# Substitutions in a minibinder directed at a Fusobacteriia acylphosphatase

The binding site on this acylphosphatase from Fusobacteriia mixes exposed aromatic rings with charged side chains and a glycine-containing loop. A binder must cover the rings without stranding its own polar groups away from water, while also accommodating charges of both signs. An 86-residue helical minibinder was varied against this surface. All structures and binding outcomes below were estimated by computation, and none was measured.

Target sequence: MTKKYIVYGRVQGVGFRYFVQELAKKLKFNGRVKNLFDGSVEVVIDSSRHEEILKEIKKGNFFSHVDEIKEIETLETTYEDFKVLY

Starting binder sequence: MPSGLSDAELAAEAAAVRRKLSRRERRLFRELARAFLRGRRAFKRAQRRVQREIPDERADEIMYILSLIQSARNARRLLRRFIRLR

Folding the sequences together gives this model.
Amino acid sequence: MTKKYIVYGRVQGVGFRYFVQELAKKLKFNGRVKNLFDGSVEVVIDSSRHEEILKEIKKGNFFSHVDEIKEIETLETTYEDFKVLY
Amino acid sequence: MPSGLSDAELAAEAAAVRRKLSRRERRLFRELARAFLRGRRAFKRAQRRVQREIPDERADEIMYILSLIQSARNARRLLRRFIRLR
């Protein structure tokens, strides 16, 4: 099941997107991550383990601070890898 | 912070990501790391310079390396070790 989320907080310019990509390797999920113009980060997750993955994303890396993660929509799209969109 | 990673595992991952940097990017990393040890104002100035001088993708990767090192139990010692690498 593929879902789109928006991550709010101090999440841009702090290595957060790369952190999520590395998390995808460790937890073996697919999807996409990119910065948005308002300072938030969009994360698309294709997995059966959304709660576990969001729990780890909420932890962030040393320099990030996640204030909130909002679930935006469920998508029909499936993914075969995880990529950062720069 | 991901639990379960030892300082050795964090160092190995940081080193692996660092090997992908160019010589110039490694120099910028060392400058950023030294500025971090000096204090918050020095760090913010160095961070802005890095963000101006190289593409967003590369700056994000540099910040991720630093975040791995700072997650270590002996973060300061590990950071000083990385500053000495060429």
């Amino acid at each position: 099941m593929t879902k789109k989320y928006i991550v709010y907080g101090r999440v841009q310019g702090v290595g957060f997107r790369y952190f999520v990509q590395e998390l995808a390797k460790k937890l073996k999920f697919n999807g996409r991550v990119k910065n948005l113009f308002d300072g938030s980060v969009e994360v698309v997750i294709d997995s059966s383990r959304h709660e576990e993955i969001l729990k780890e994303i909420k932890k962030g890396n040393f320099f990030s601070h996640v204030d909130e993660i909002k679930e935006i929509e469920t998508l029909e799209t499936t993914y075969e890898d995880f990529k950062v969109l720069y | 912070m991901p639990s379960g990673l030892s300082d050795a595992e964090l160092a190995a991952e940081a080193a692996a990501v660092r090997r992908k940097l160019s010589r110039r990017e490694r120099r910028l990393f060392r400058e950023l790391a030294r500025a971090f040890l000096r204090g918050r104002r020095a760090f913010k100035r160095a961070q802005r310079r890095v963000q101006r001088e190289i593409p967003d993708e590369r700056a994000d990767e540099i910040m991720y390396i630093l975040s791995l090192i700072q997650s270590a139990r002996n973060a300061r010692r590990l950071l000083r070790r990385f500053i000495r690498l060429r």

In the starting model, the binder's fourth helix supplied most of the interface. Its D56 and D60 paired with target R17, its E61 and Y64 lay against target Y18, and its M63, L66, S67 and Q70 lined the target loop carrying F62 and F63. Each round made substitutions in the parent, the best binder up to that point, and was judged against it.

## Round 1: V17→D/D56→Y/E57→S/L66→I

Upon these substitutions, the complex was predicted to form far less readily, and the parent was kept. No reliable binding geometry emerged, so only the old contacts could be interpreted. Binder D56 had formed a salt bridge with target R17, which tyrosine cannot reproduce, and binder V17, in the first helix, had offered target Y18 a nonpolar surface that aspartate lacks. The other changes altered contacts with target Y86 and F63. Any of the four could have contributed.

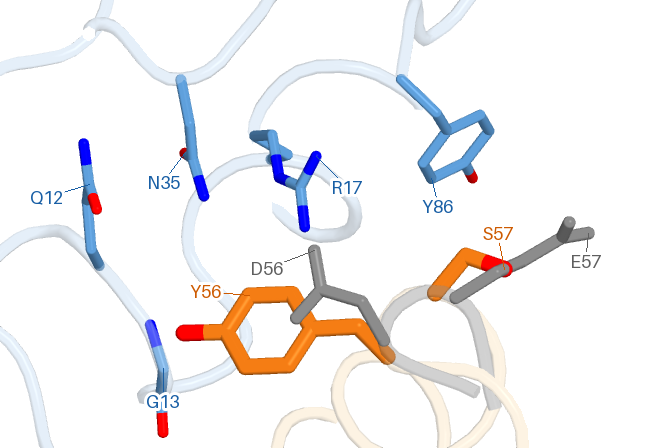
Binder D56→Y and E57→S near target R17, N35 and Y86, with old side chains in gray, new ones in orange and target residues in blue. Here and below, any dashes link polar atoms that lie close in one sampled model; the text follows the consensus of the predictions, so the two can differ.

## Round 2: E13→M/D56→E/Y64→D/Q70→V

Taken as a whole, this variant may well bind much less tightly than the parent, according to the modelling, and it was discarded. It could not be placed on the target with confidence. Binder Y64 had spanned target Y18, F19 and E22. Aspartate there would remove the ring and bring a negative charge toward E22, making it a plausible cause, although it was not tested separately.

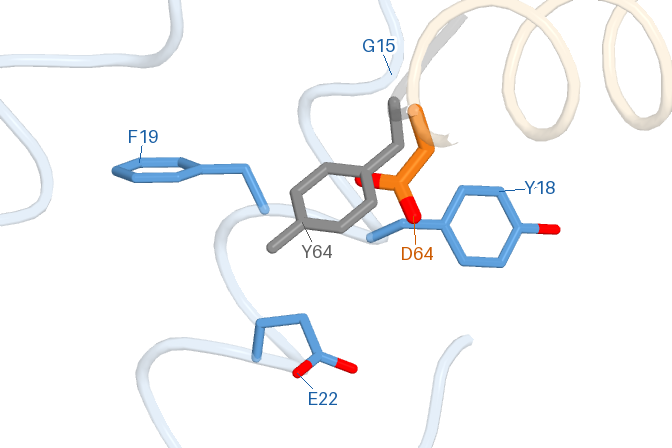
Binder Y64→D beside target Y18, F19 and E22.

## Round 3: Q47→L/S67→R

For this variant, predicted binding deteriorated sharply, leaving the parent in place. The model of the complex was again uncertain. Binder Q47, in the third helix, had only grazed target G13, whereas S67 had fitted against target N61 and F63. A long, charged arginine probably could not occupy the space that served a serine.

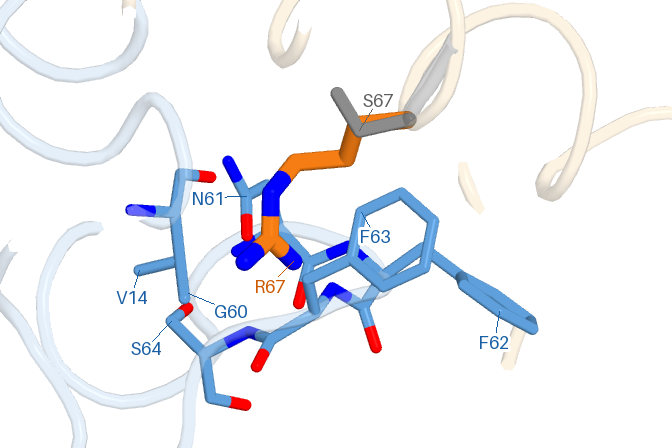
Binder S67→R, with the variant superimposed on the earlier design's pose, near target N61, F62 and F63.

## Round 4: D56→E/E57→D

In the computation, this exchange of acids appeared to be neutral, and it was not adopted. Binder E56 kept the salt bridge to target R17 and added a hydrogen bond to target N35, while D57 still touched target Y86. Binder D60, however, lost its hydrogen bond and packing with Y86. The gains and losses may have cancelled. The result also suggested that D56→E had not by itself caused the decline in round 2.

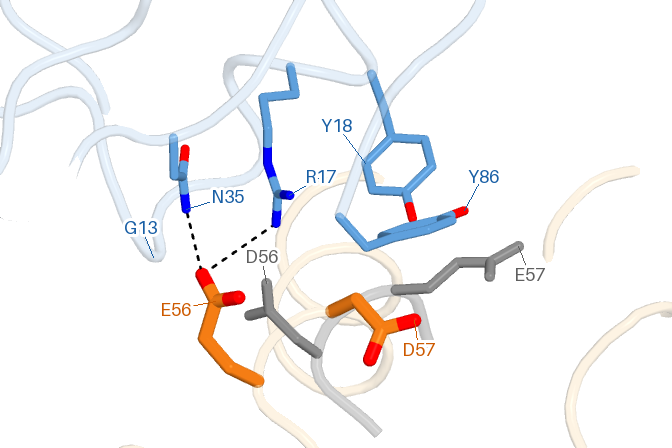
Binder D56→E and E57→D among target R17, N35 and Y86.

## Round 5: D56→K/E57→I

With these substitutions, the modelled complex formed less readily, and the parent was retained. Binder K56 gave up the salt bridge and made only marginal contact with target R17, as might be expected of two positive side chains. Binder I57 reached target V84 as well as Y86, but D60 again lost its hold on Y86. The added nonpolar contact apparently did not make up for these losses.

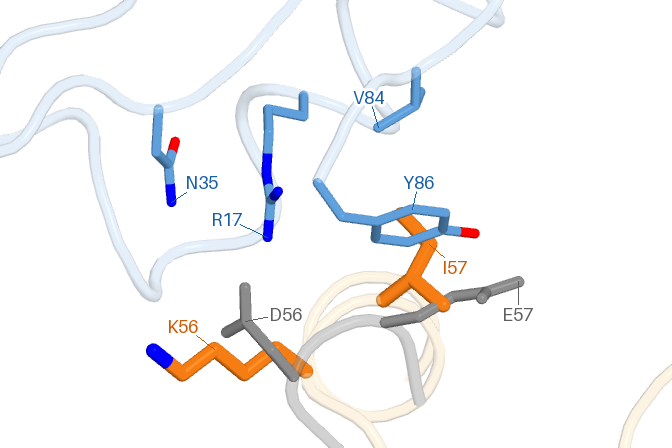
Binder D56→K and E57→I near target R17, V84 and Y86.

## Round 6: E61→D/S67→I

This pair was expected to bind far less tightly than the parent and was set aside. No dependable arrangement of the two proteins was found. Binder E61 had lain against target Y18 and hydrogen-bonded to it, and the shorter aspartate might not reach. Isoleucine put a branched side chain at binder position 67, next to target N61 and F63. Together with round 3, this suggested little room there, though neither round isolated that position.

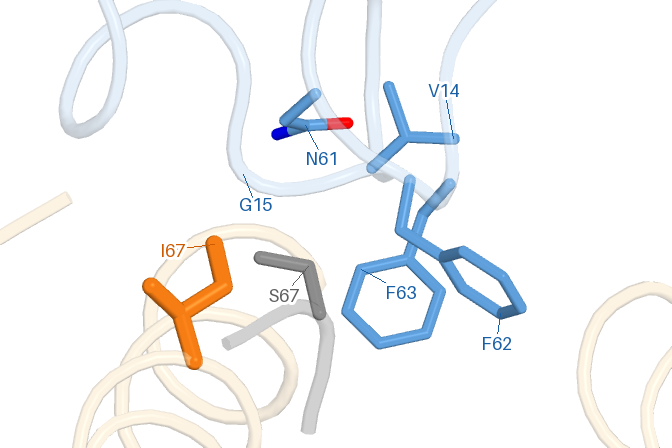
Binder S67→I beside target N61, F62 and F63.

## Round 7: M1→L/E61→M

For this variant, computed binding improved greatly, and it became the parent. Binder M61 stayed against target Y18 without the hydrogen bond that glutamate had made. Methionine can cover an aromatic ring without the cost of stripping water from a carboxylate, which may explain the gain. At the binder's N terminus, M1 had brushed target residues K59 to F62, and L1 made no persistent contact. Position 61 was therefore the likelier source, but the two changes were not separated. The gain came despite binder K20 now lying near the like charge of target K25.

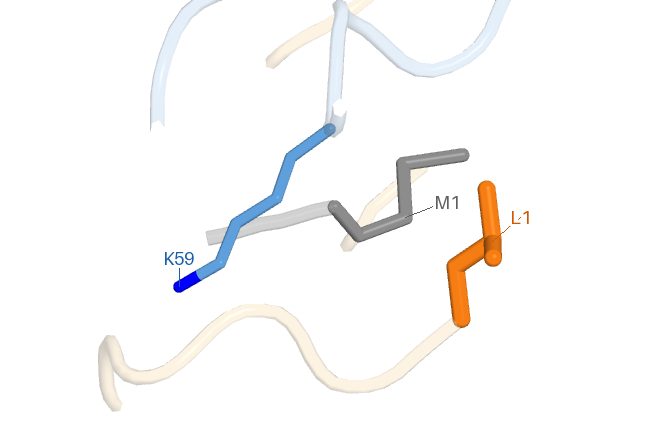
Binder M1→L, with the old binder superimposed on the new pose and target K59 drawn.

## Round 8: L1→T/E57→G/M63→G/S71→Q

By prediction, these substitutions severely compromised binding, and none was carried forward. The variant had no well-defined binding mode. Binder M63 had bridged target V14 and F63, and E57 had rested against target Y86. Glycine removed both side chains and probably also weakened the fourth helix. Binder positions 1 and 71 had contributed little contact.

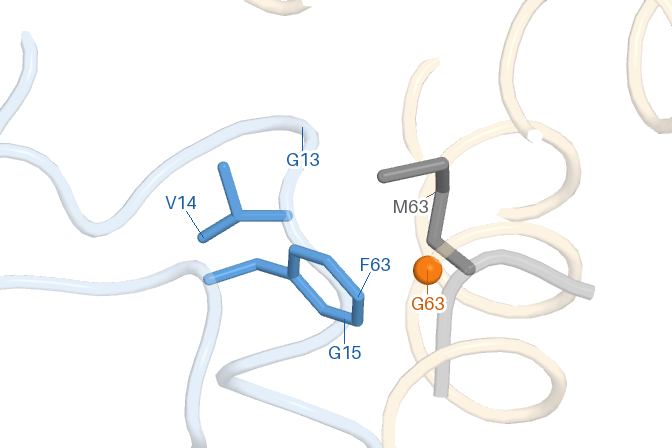
Binder M63→G next to target V14 and F63.

## Round 9: E13→Y/E57→V

Upon this double substitution, the complex was computed to form less readily, so the parent stood. Binder E13, in the first helix, had been close to the like charge of target E22 but had also formed a salt bridge with target K26. Tyrosine exchanged both for a hydrogen bond to E22. Binder V57 touched target V84 and Y86, while D60 gained a hydrogen bond to the backbone of target R17 and lost its contacts with Y86. As in round 5, a branched nonpolar residue at position 57 accompanied a decline, although the lost K26 pairing could equally have been responsible.

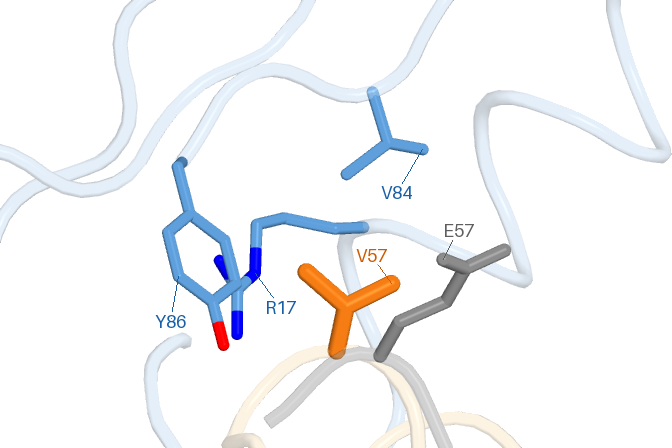
Binder E57→V near target R17, V84 and Y86.

## Round 10: D56→S/E57→D/M63→Q/Y64→F

The modelling indicated that this variant may well bind much less tightly than the parent, and it was dropped. Binder S56 made a hydrogen bond to target R17 in place of the salt bridge, and Q63 kept target V14 but lost F63. Binder D60 lost its packing against R17 and its hydrogen bonds to the backbone of target G15 and Y18. Binder D57 and F64 preserved their predecessors' contacts, so the weaker charge pairing and reduced cover of F63 were the more likely causes.

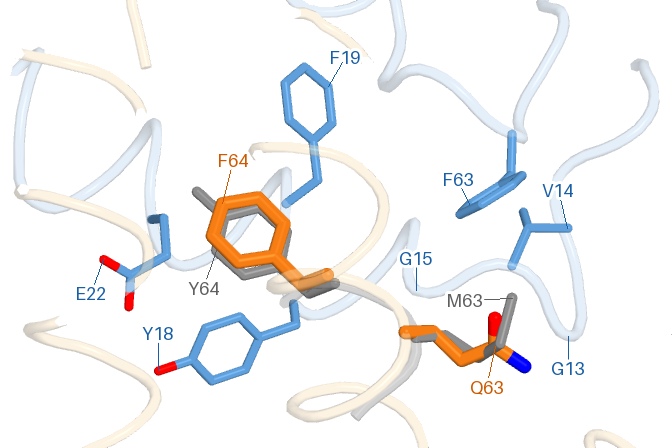
Binder M63→Q and Y64→F facing target V14, Y18, F19, E22 and F63.

## Round 11: K20→P/Y64→P

For the double proline variant, predicted binding fell steeply, and the parent was unchanged. No credible complex was obtained. Both substitutions lay in binder helices, where proline cannot donate a backbone hydrogen bond and tends to introduce a kink. Any relief of the repulsion between binder K20 and target K25 was probably outweighed by this distortion and by removal of the Y64 ring.

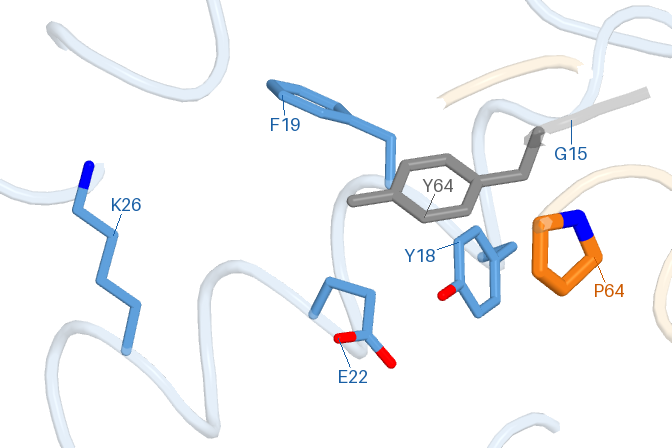
Binder Y64→P beside target Y18, F19 and E22.

## Round 12: L66→Q/Q70→E

These substitutions appeared neutral for modelled binding and were not retained. Binder Q66 still contacted target F63, E70 still contacted target F62, and binder Q47 gained a hydrogen bond to the backbone of target G13. Positions 66 and 70 may sit near the rim of the interface, where a side chain can lay its methylene groups against a ring while its polar tip remains in water.

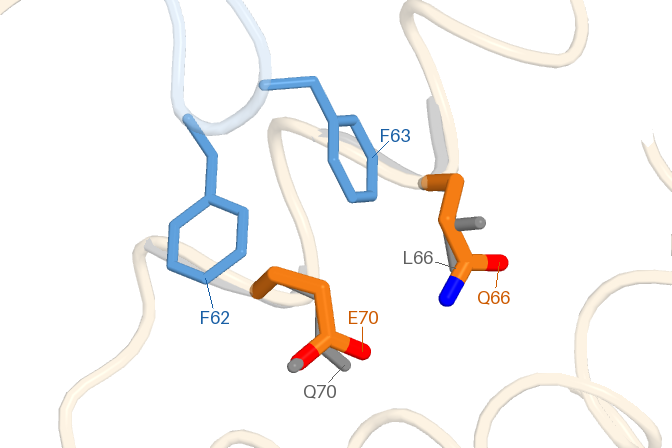
Binder L66→Q and Q70→E alongside target F62 and F63.

## Round 13: L1→Y/E13→F/E57→M/L66→W

With these four substitutions, the complex was expected to form far less readily, and the parent was kept. The variant's position on the target was unresolved. Binder F13 could not keep the salt bridge to target K26, M57 removed the acid beside target Y86, and W66 may have been too bulky next to target F63. Their individual effects could not be distinguished.

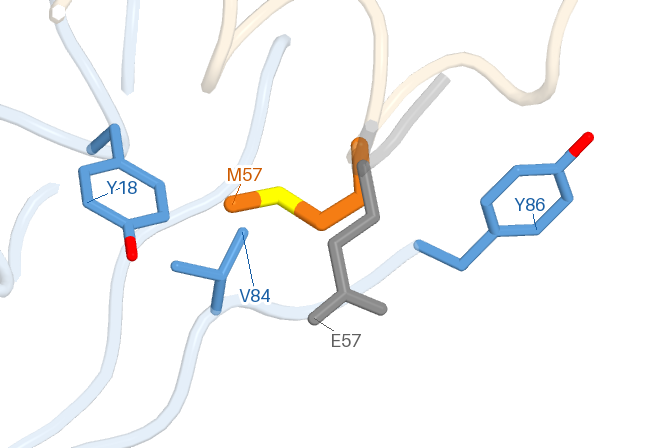
Binder E57→M near target Y18, V84 and Y86.

## Round 14: F43→L/D56→L

This variant was predicted to bind much less tightly than the parent and was rejected. Binder F43, in the third helix, had pressed against target F63, which the smaller leucine hardly reached. Binder L56 lost the salt bridge to target R17 and the contact with target Y86. Binder D60 also lost its packing against R17 and its hydrogen bonds to Y86 and the backbone of target Y18. Both the aromatic and the charged parts of the interface were thus eroded, and either could have accounted for the decline.

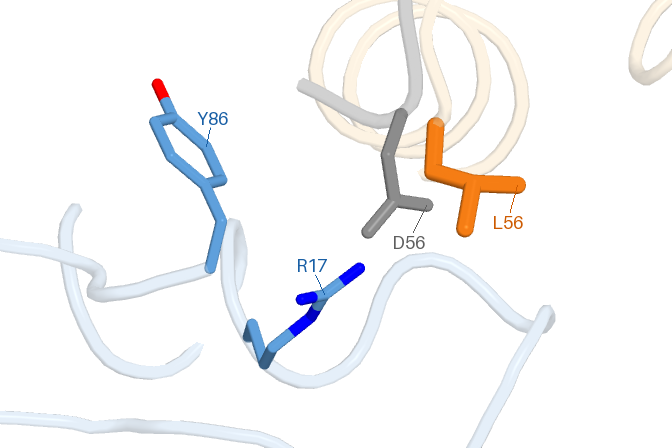
Binder D56→L near target R17 and Y86.

## Round 15: L1→M/R40→D/M61→K/S71→A

For this variant, computed binding deteriorated markedly, and the parent remained. The contacts changed too little to explain the size of the effect. Binder K61 still touched target Y18, positions 1, 40 and 71 stayed largely out of contact, and D60 lost its packing against target Y86. Returning a charge to position 61 may have been costly, consistent with round 7, but R40→D could also have disturbed the binder's third helix.

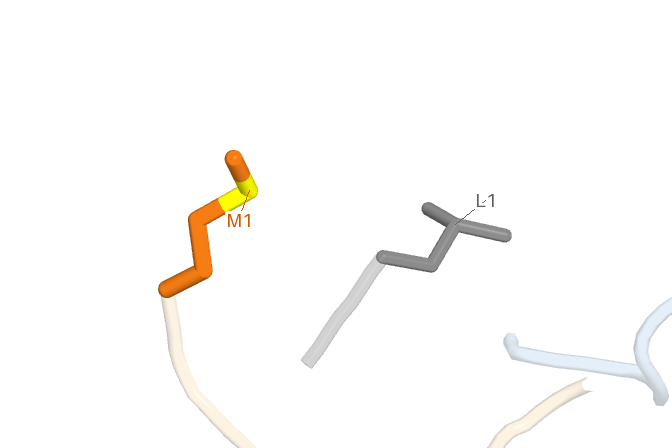
Binder L1→M, with the old binder superimposed on the new pose and no target residue close enough to be drawn.

## Round 16: P2→Q/A16→R/I54→A/Q70→M

In the modelling, these substitutions appeared to boost binding, and the variant became the parent. Binder A16, in the first helix, had made no lasting contact, whereas R16 formed a salt bridge with target E22, albeit near the like charge of K25. Binder M70 offered target F62 a less polar partner than glutamine, and loop positions 2 and 54 stayed clear of the target. Binder D60 gained packing against target Y18 but lost its hydrogen bond to the backbone of G15. The new salt bridge and the methionine were both plausible contributors, and neither was isolated.

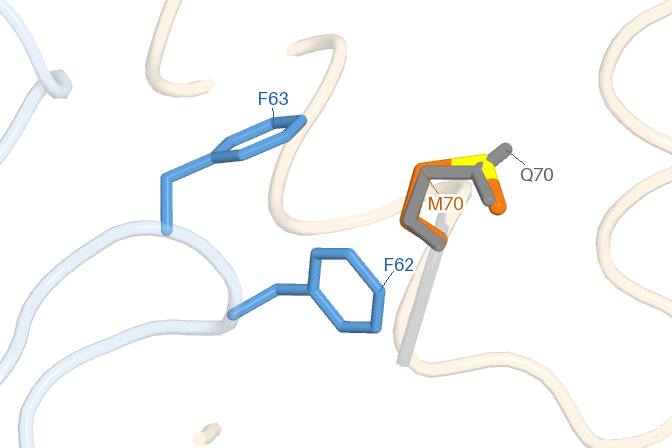
Binder Q70→M beside target F62 and F63.

## The final design

The round 16 variant was the best overall, with a confidently modelled interface and far better predicted binding than the starting design. It carried M1→L/E61→M from round 7 and P2→Q/A16→R/I54→A/Q70→M from round 16.

Final binder sequence: LQSGLSDAELAAEAARVRRKLSRRERRLFRELARAFLRGRRAFKRAQRRVQREAPDERADMIMYILSLIMSARNARRLLRRFIRLR

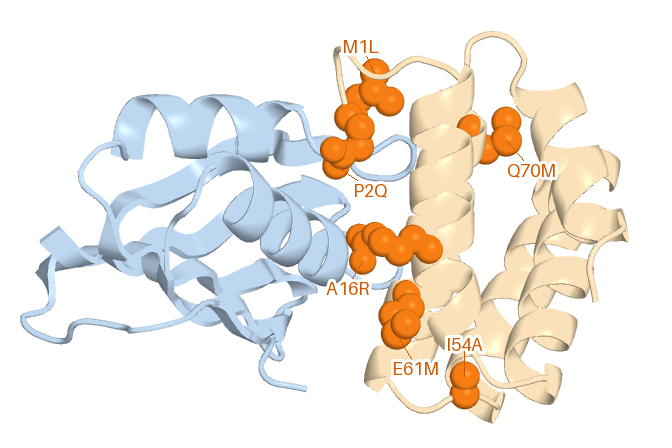
The final complex, with the target in pale blue, the binder in pale orange and side chains that differ from the start as orange spheres.

## What the predictions favored at this site

Because substitutions were always combined, the preferences at single positions remained inferences. Around target R17, the predictions favored an acid at binder position 56, either aspartate or glutamate, and every variant without one fared worse. Binder D60, never substituted, linked target R17, Y86 and the backbone of Y18. An acid at binder position 57 was also preferred, even though nonpolar replacements reached target V84.

Around target Y18 and F19, the favored binder offered uncharged surface from V17, M61 and an aromatic residue at position 64. Nearby, its R16 paired with target E22. Target F63 was enclosed by binder F36, F43, M63, L66 and a small serine at position 67, while M70 covered target F62. Binder positions 66 and 70 also tolerated polar side chains.

The predictions argued against a charge at binder position 61, bulk at position 67, loss of nonpolar cover at positions 43, 63 or 64, and glycine or proline within the contacting helices.